Designing a minibinder against a bacterial SpoIIAA-like protein

Target, a bacterial SpoIIAA-like protein or one domain of it: MMKLMSDLPDDVLGIVAEGKITPADYETVLIPAVDKLLEQNEKIKIIYQLAENFENFDVSAMIDDSKIGMKHLAQWDKVALVSNHRTINTFVKFFSYLMPCEVRVFANDSLLAAKQWIVL

Starting binder: SALEDAKQEAKDALKDPSKTKKERRKAFNKLLKLAKDTVDDEEEGEAAVNVARFLWFLLRGNQ

Predicted starting complex, target first:
């Protein structure tokens, strides 16, 4: 399940991922929210929080790279991963140098620091 | 090490304008496999790989 965070700037998308993330979460929550932000912004930022009960993405039905399903090409400025999942955090930190934008990892109790960093 | 060499190969492929999307994705997938092999717990490794693939998809999607 994906839930949207409230009270964020109009160029920042906030998401909380709980349990297993399905293609339906991607199609009904993530893509519409991204498309809405891109209506008024050329570049957007994301805070992506993994809840303690986060389990996995269901990648068996993950969208083909050529079919992102968004009305607009997303241009990402910054990504904050907010997570207490050690192995996931280590992978994201390890891969951050390969990403086309700034990616930082915060613990769940540092969500405020992530919100402060994302607007810099 | 093989992991650090694969990381450098992926970085070089991303910077090389002569590389195709497929070549960059192949380099990334090779790196993911080597990184997953360092994780003893299969479920944790699989979840970490899937989050990294999701971020790659989200951030590099139309490249």
């Amino acid at each position: 399940m994906m839930k949207l965070m409230s009270d964020l700037p109009d160029d920042v998308l906030g998401i909380v991922a709980e349990g297993k993330i399905t293609p339906a979460d991607y199609e009904t929550v993530l893509i519409p929210a991204v498309d809405k932000l891109l209506e008024q912004n050329e570049k957007i930022k994301i805070i992506y929080q993994l809840a303690e009960n986060f389990e996995n993405f269901d990648v068996s039905a993950m969208i083909d790279d050529s079919k992102i399903g968004m009305k607009h090409l997303a241009q990402w400025d910054k990504v904050a991963l907010v997570s207490n999942h050690r192995t996931i955090n280590t992978f994201v930190k390890f891969f951050s140098y390969l990403m086309p934008c700034e990616v930082r990892v915060f613990a769940n109790d540092s969500l405020l620091a992530a919100k402060q960093w994302i607007v810099l | 090490s093989a992991l650090e060499d694969a990381k450098q190969e992926a970085k070089d492929a991303l910077k090389d304008p002569s590389k195709t999307k497929k070549e960059r994705r192949k380099a990334f997938n090779k790196l993911l496999k080597l990184a997953k092999d360092t994780v003893d717990d299969e479920e944790e490794g699989e979840a970490a790989v899937n989050v990294a693939r999701f971020l790659w998809f989200l951030l590099r999607g139309n490249q």

Every structure and outcome here is computed, and none is measured.

1. Is the A47L variant a weaker or stronger partner for the target? Prediction: Apparently neither. Binder A47, in helix 3, only grazes target E55, N56 and I88. The longer leucine rests against target F54, N56 and I88, but binder E44 stops packing against target T87. Gain and loss may cancel, and the starting design remains the incumbent, the best design so far.

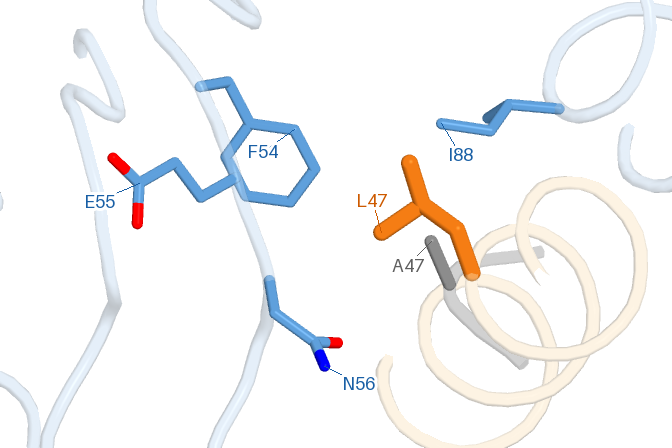
A47L, with the old side chain gray, the new one orange, and target F54, E55, N56 and I88 blue. In every panel, a dashed line is a polar contact in that particular model; only those that persist from model to model count as bonds in the text.

2. In which direction, if any, do A48I and F57V move binding? Prediction: Sharply downward. In the incumbent, binder A48 sits against target T87, I88 and F91, while binder F57 meets target I63, D65 and I68. The variant cannot be placed reliably on the target and is dropped. Isoleucine may crowd a snug site, or valine may lack the ring's reach.

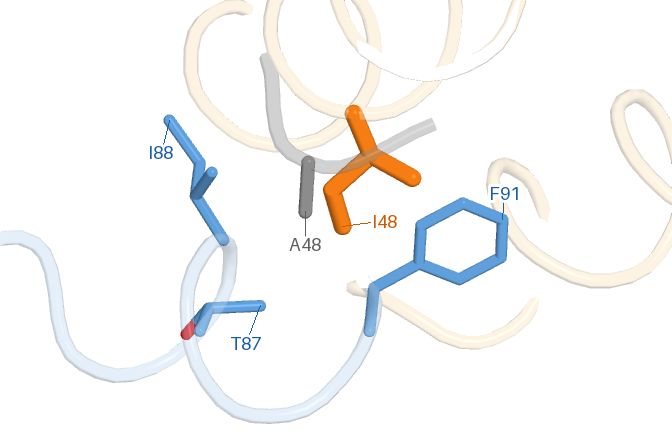
A48I beside target T87, I88 and F91.

3. Would L32V with F57W disrupt binding? Prediction: No, binding looks undisturbed. Binder position 32, in helix 2, touches target F95 with either side chain. At binder position 57, the larger ring leaves target I63, D65 and I68 for the more uniformly hydrophobic Y26, L30, M62 and M70. The pair brings no net benefit, so neither mutation is kept.

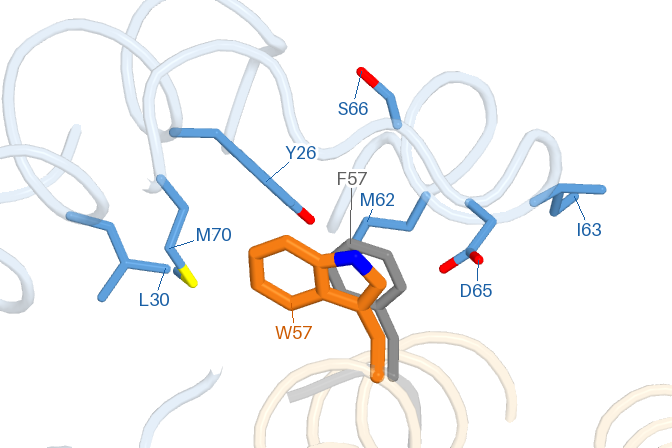
F57W among target Y26, L30, M62, I63, D65 and M70.

4. Do L31R and E46Y weaken or strengthen binding? Prediction: They weaken it greatly. Binder L31, in helix 2, lies against target F94 and F95, whereas arginine retains only F95. Binder position 46 just brushes target N56 before and after. A charge beside aromatic rings that previously met leucine is a plausible cause, though the mutations are not tested apart. The incumbent stays.

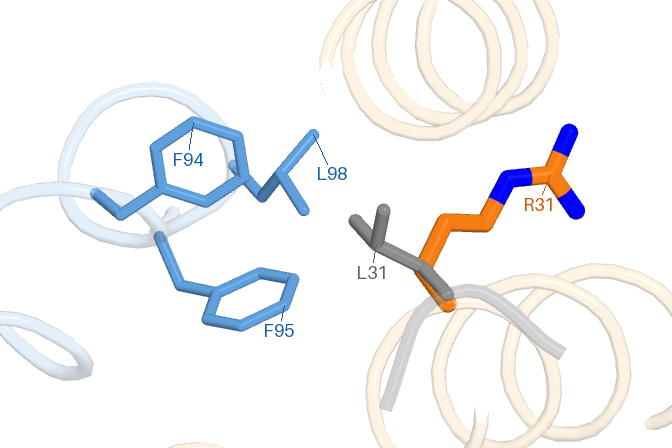
L31R near target F94, F95 and L98.

5. How would K36W and A52W change the interaction? Prediction: They would weaken it severely. Binder K36 hardly reaches target F91, while binder A52 lies directly against target F95. No dependable bound arrangement emerges for the variant, which is discarded. Tryptophan may not fit where a methyl group sufficed at position 52, but either mutation could be responsible.

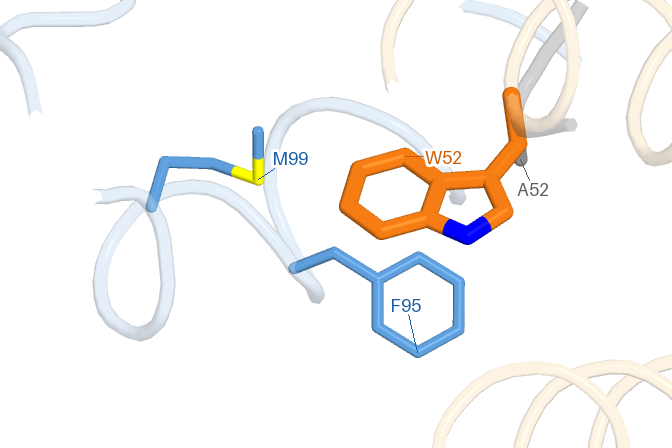
A52W beside target F95 and M99.

6. Is the D37A variant a weaker or stronger partner? Prediction: Neither, it appears. Binder position 37, in helix 2, makes no lasting contact with the target as aspartate or alanine, which probably explains why removing its charge matters little. The incumbent is unchanged.

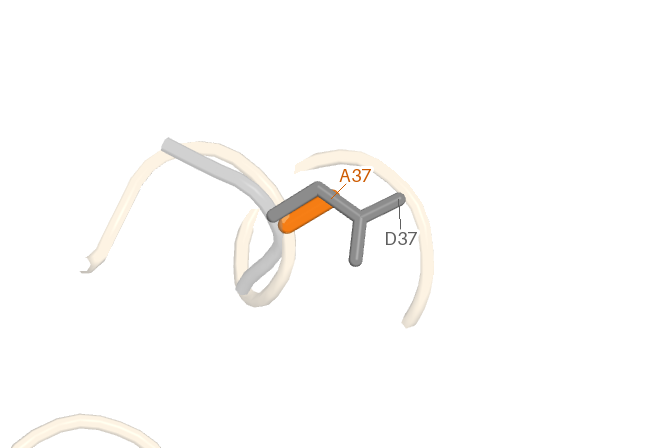
D37A, with no target residue close enough to draw.

7. Which way, if any, does V51S move binding? Prediction: Upward, binding improves. Binder V51, in helix 3, touches target F54, F57 and I88, and the smaller, polar serine keeps F57 and I88. Elsewhere, binder K11 gains target L98, binder R53 gains target V59, and binder L55 moves from target V92 to M99. The serine's own contacts do not explain the gain, but less bulk may let the helix settle differently. This variant becomes the incumbent.

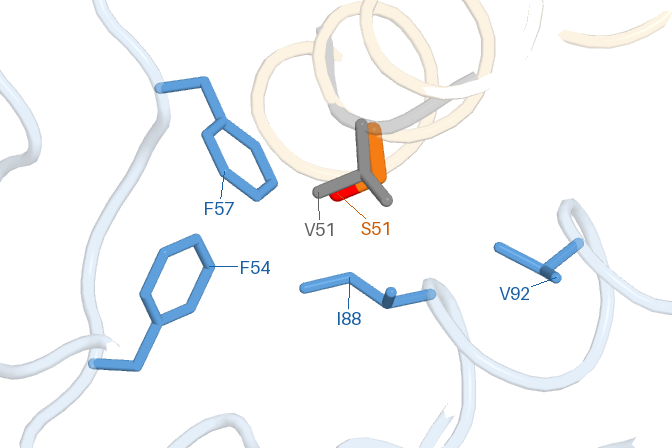
V51S among target F54, F57, I88 and V92.

8. Would L31I with F54Y disrupt binding? Prediction: Yes, severely. Binder I31 keeps target F95 but loses F94, as arginine did. Binder F54 nestles among target Y26, L30, Y48, F57 and M62, whereas tyrosine meets Y26, F57, V59 and I63. The binder shifts, and its N50 loses hydrogen bonds to target N56 and the target F57 backbone. The added hydroxyl may suit this largely hydrophobic site poorly, though isoleucine's different branching could also contribute. Both mutations are dropped.

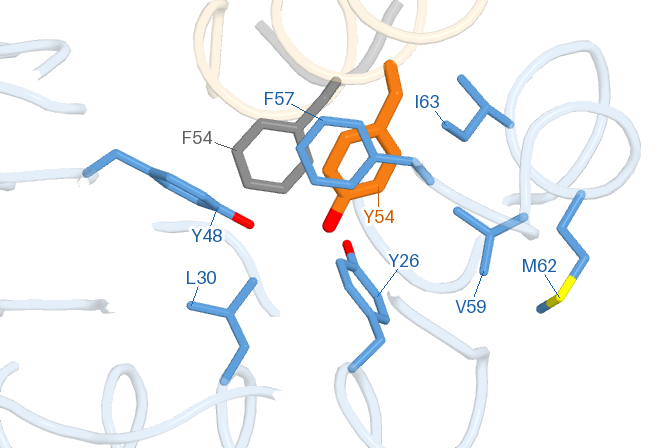
F54Y among target Y26, L30, Y48, F57, V59, M62 and I63.

9. Do A47V and L58G weaken or strengthen binding? Prediction: They weaken it greatly. Binder V47 keeps target I88 and adds N56. Binder L58, late in helix 3, presses against target I46 and W76 and hydrogen-bonds to W76 through its backbone. Glycine gives all this up, merely skimming target M70, and may also loosen the helix. Since position 47 tolerated leucine earlier, L58G is the likelier cause. The incumbent holds.

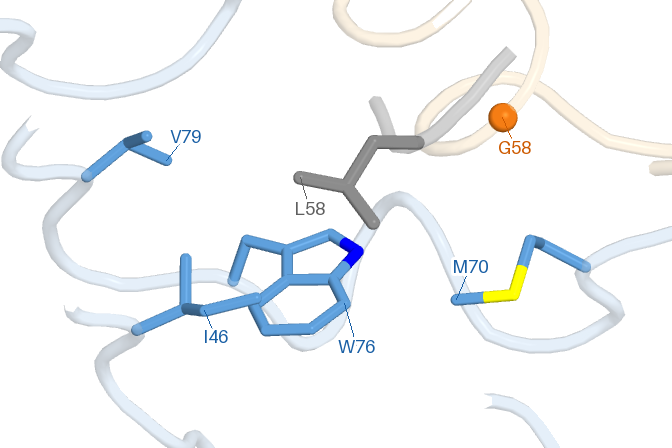
L58G near target I46, M70, W76 and V79.

10. How would K7Y and F57W change the interaction? Prediction: They would strengthen it. In helix 1, binder K7 lies along target F94 and Y97, whereas tyrosine touches F94 and L98 and hydrogen-bonds to the F94 backbone. Binder F57 meets only target M62 in the incumbent, and tryptophan adds L30, I31 and M70. Broader hydrophobic coverage may explain the gain, but neither mutation earns the credit alone, and F57W brought no gain alongside L32V. Both are carried forward.

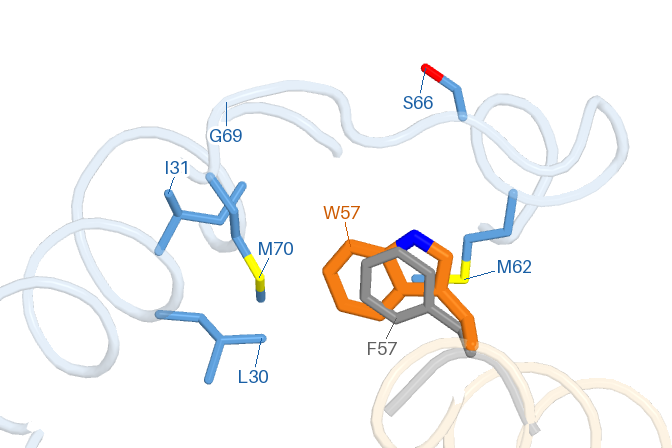
F57W among target L30, I31, M62 and M70.

11. Is the variant with L14I and V49A a weaker or stronger partner? Prediction: Stronger, it appears. Binder position 14, in helix 1, still rests on target L98, and position 49, in helix 3, still only grazes target F91, so these contacts do not explain the result. Farther along, binder L55 gains target V103 and binder W56 gains target M99, while binder A47 and N50 lose some packing. A subtle reseating of helix 3 is possible. Both mutations join the incumbent.

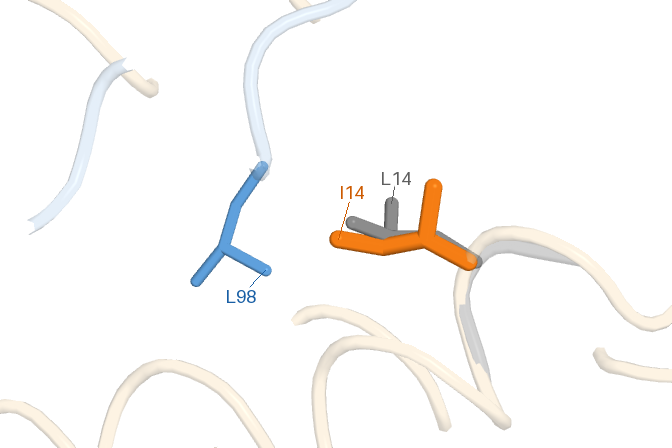
L14I beside target L98.

12. In which direction, if any, do L59F and R60Y move binding? Prediction: There is no directional change. Binder F59 keeps leucine's contacts with target W76, V79, M99, P100 and C101 and adds V103. Binder R60 has no persistent partner, whereas tyrosine touches target M99 and hydrogen-bonds to the target L98 backbone. However, binder W56 loses target M99 and binder L58 loses target I46, perhaps offsetting these additions. Neither mutation is kept.

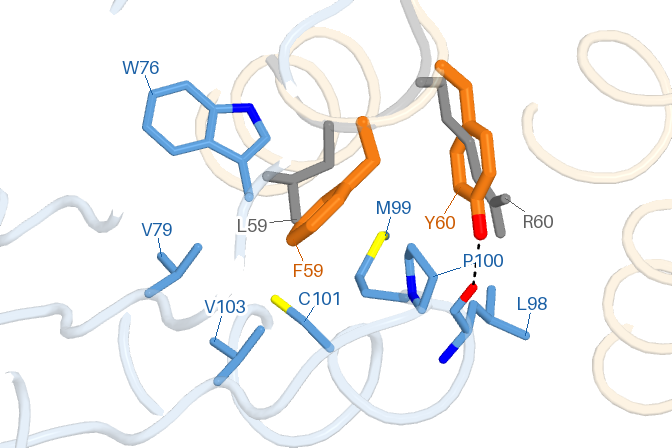
L59F and R60Y with target W76, V79, L98, M99, P100, C101 and V103.

13. Would Y7K with R60Y disrupt binding? Prediction: No, it looks undisturbed. The restored binder K7 keeps target F94 and trades L98 for Y97. Binder Y60 again bonds to the target L98 backbone, here touching M99 and P100 as well. Either tyrosine at position 7 is dispensable or Y60 compensates for its loss. The incumbent retains Y7 and R60.

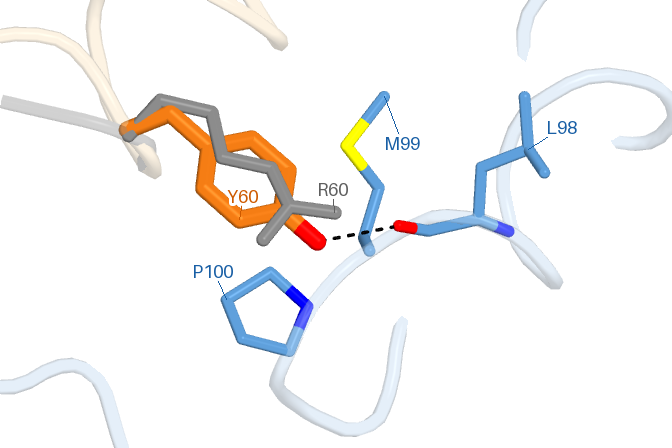
R60Y beside target L98, M99 and P100.

14. Does Q63K weaken or strengthen binding? Prediction: Neither, it holds steady. The binder's last residue goes from a glancing touch on target P100 to a backbone hydrogen bond with target Q75. Chain ends are often mobile and exposed to water, so such a bond may be worth little. The mutation is not adopted.

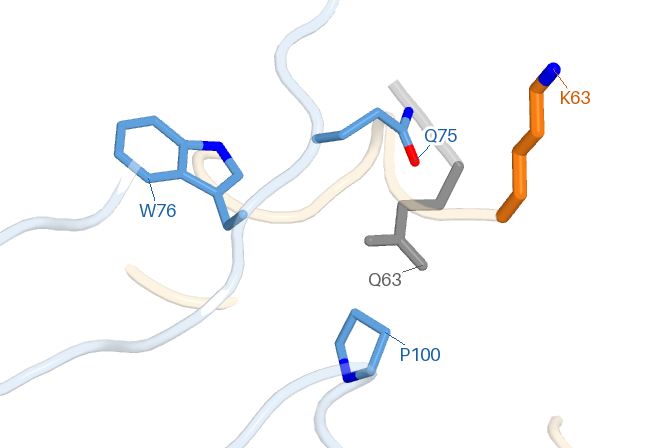
Q63K near target Q75, W76 and P100.

15. How would L55Q change the interaction? Prediction: It would weaken it. Binder L55, in helix 3, contacts target M99 and V103. Glutamine meets target V92 instead, and binder L59 loses target V79. A polar amide probably pays a price for entering this nonpolar patch without a hydrogen-bond partner on the target. Leucine stays.

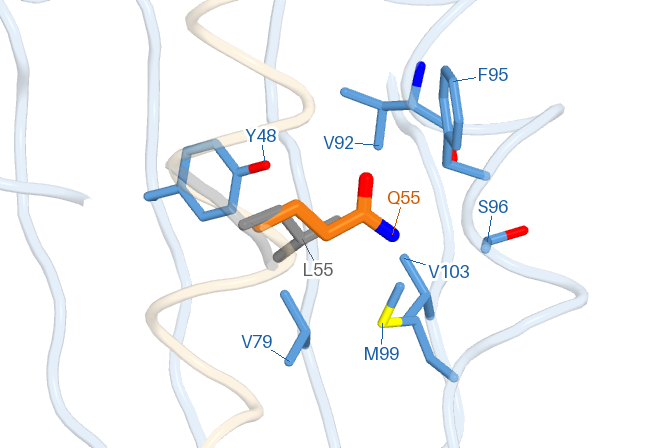
L55Q with nearby target residues including V79, V92, M99 and V103.

16. Is the L58S variant a weaker or stronger partner? Prediction: Much weaker, it appears. Binder S58 keeps the backbone hydrogen bond to target W76 and also bonds to target Y48, but leucine's packing against I46 and W76 disappears. Binder E44 also loses its bond to target T87, and binder L55 loses target V103. This lone mutation agrees with the glycine variant, suggesting that position 58 needs hydrophobic bulk that a new hydrogen bond cannot replace. The incumbent stands.

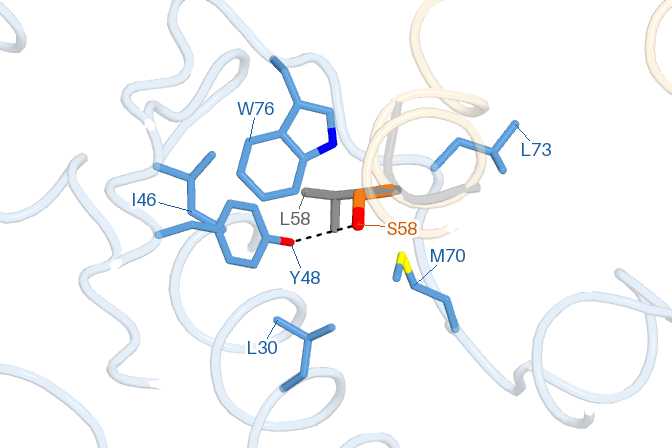
L58S with nearby target residues including I46, Y48 and W76.

The best design is variant 11, which carries K7Y, L14I, V49A, V51S and F57W. Its interface is modelled with confidence, and it is predicted to bind far better than the start.

Final binder: SALEDAYQEAKDAIKDPSKTKKERRKAFNKLLKLAKDTVDDEEEGEAAANSARFLWWLLRGNQ

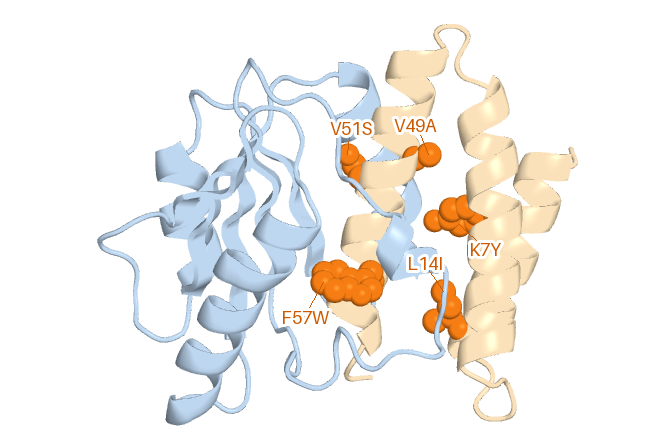
The final complex, with the target pale blue, the binder pale orange, and side chains that differ from the start as orange spheres.

The predictions favor a largely hydrophobic interface centered on binder helix 3. The clearest evidence supports leucine at binder position 58, against target I46 and W76, and at 55, against target M99 and V103. Binder F54 fills the site around target Y26, L30 and Y48, and position 59 appears to accept leucine or phenylalanine beside target W76 and P100. Serine is favored over valine at 51. Tryptophan at 57, reaching target L30, M62 and M70, is favored as part of a pair with Y7, as is I14 with A49.

The other helices cover target F91, F94, F95 and L98, and paired mutations suggest keeping binder L31 there, with small residues at helix 3 positions 48 and 52. The predictions disfavor polar replacements for the leucines at 55 and 58 and, less certainly, charge at 31, a hydroxyl on the ring at 54, and bulk at 48 or 52. Added hydrogen bonds near the binder's C-terminus bring no predicted net gain, so preserving the hydrophobic fit comes first.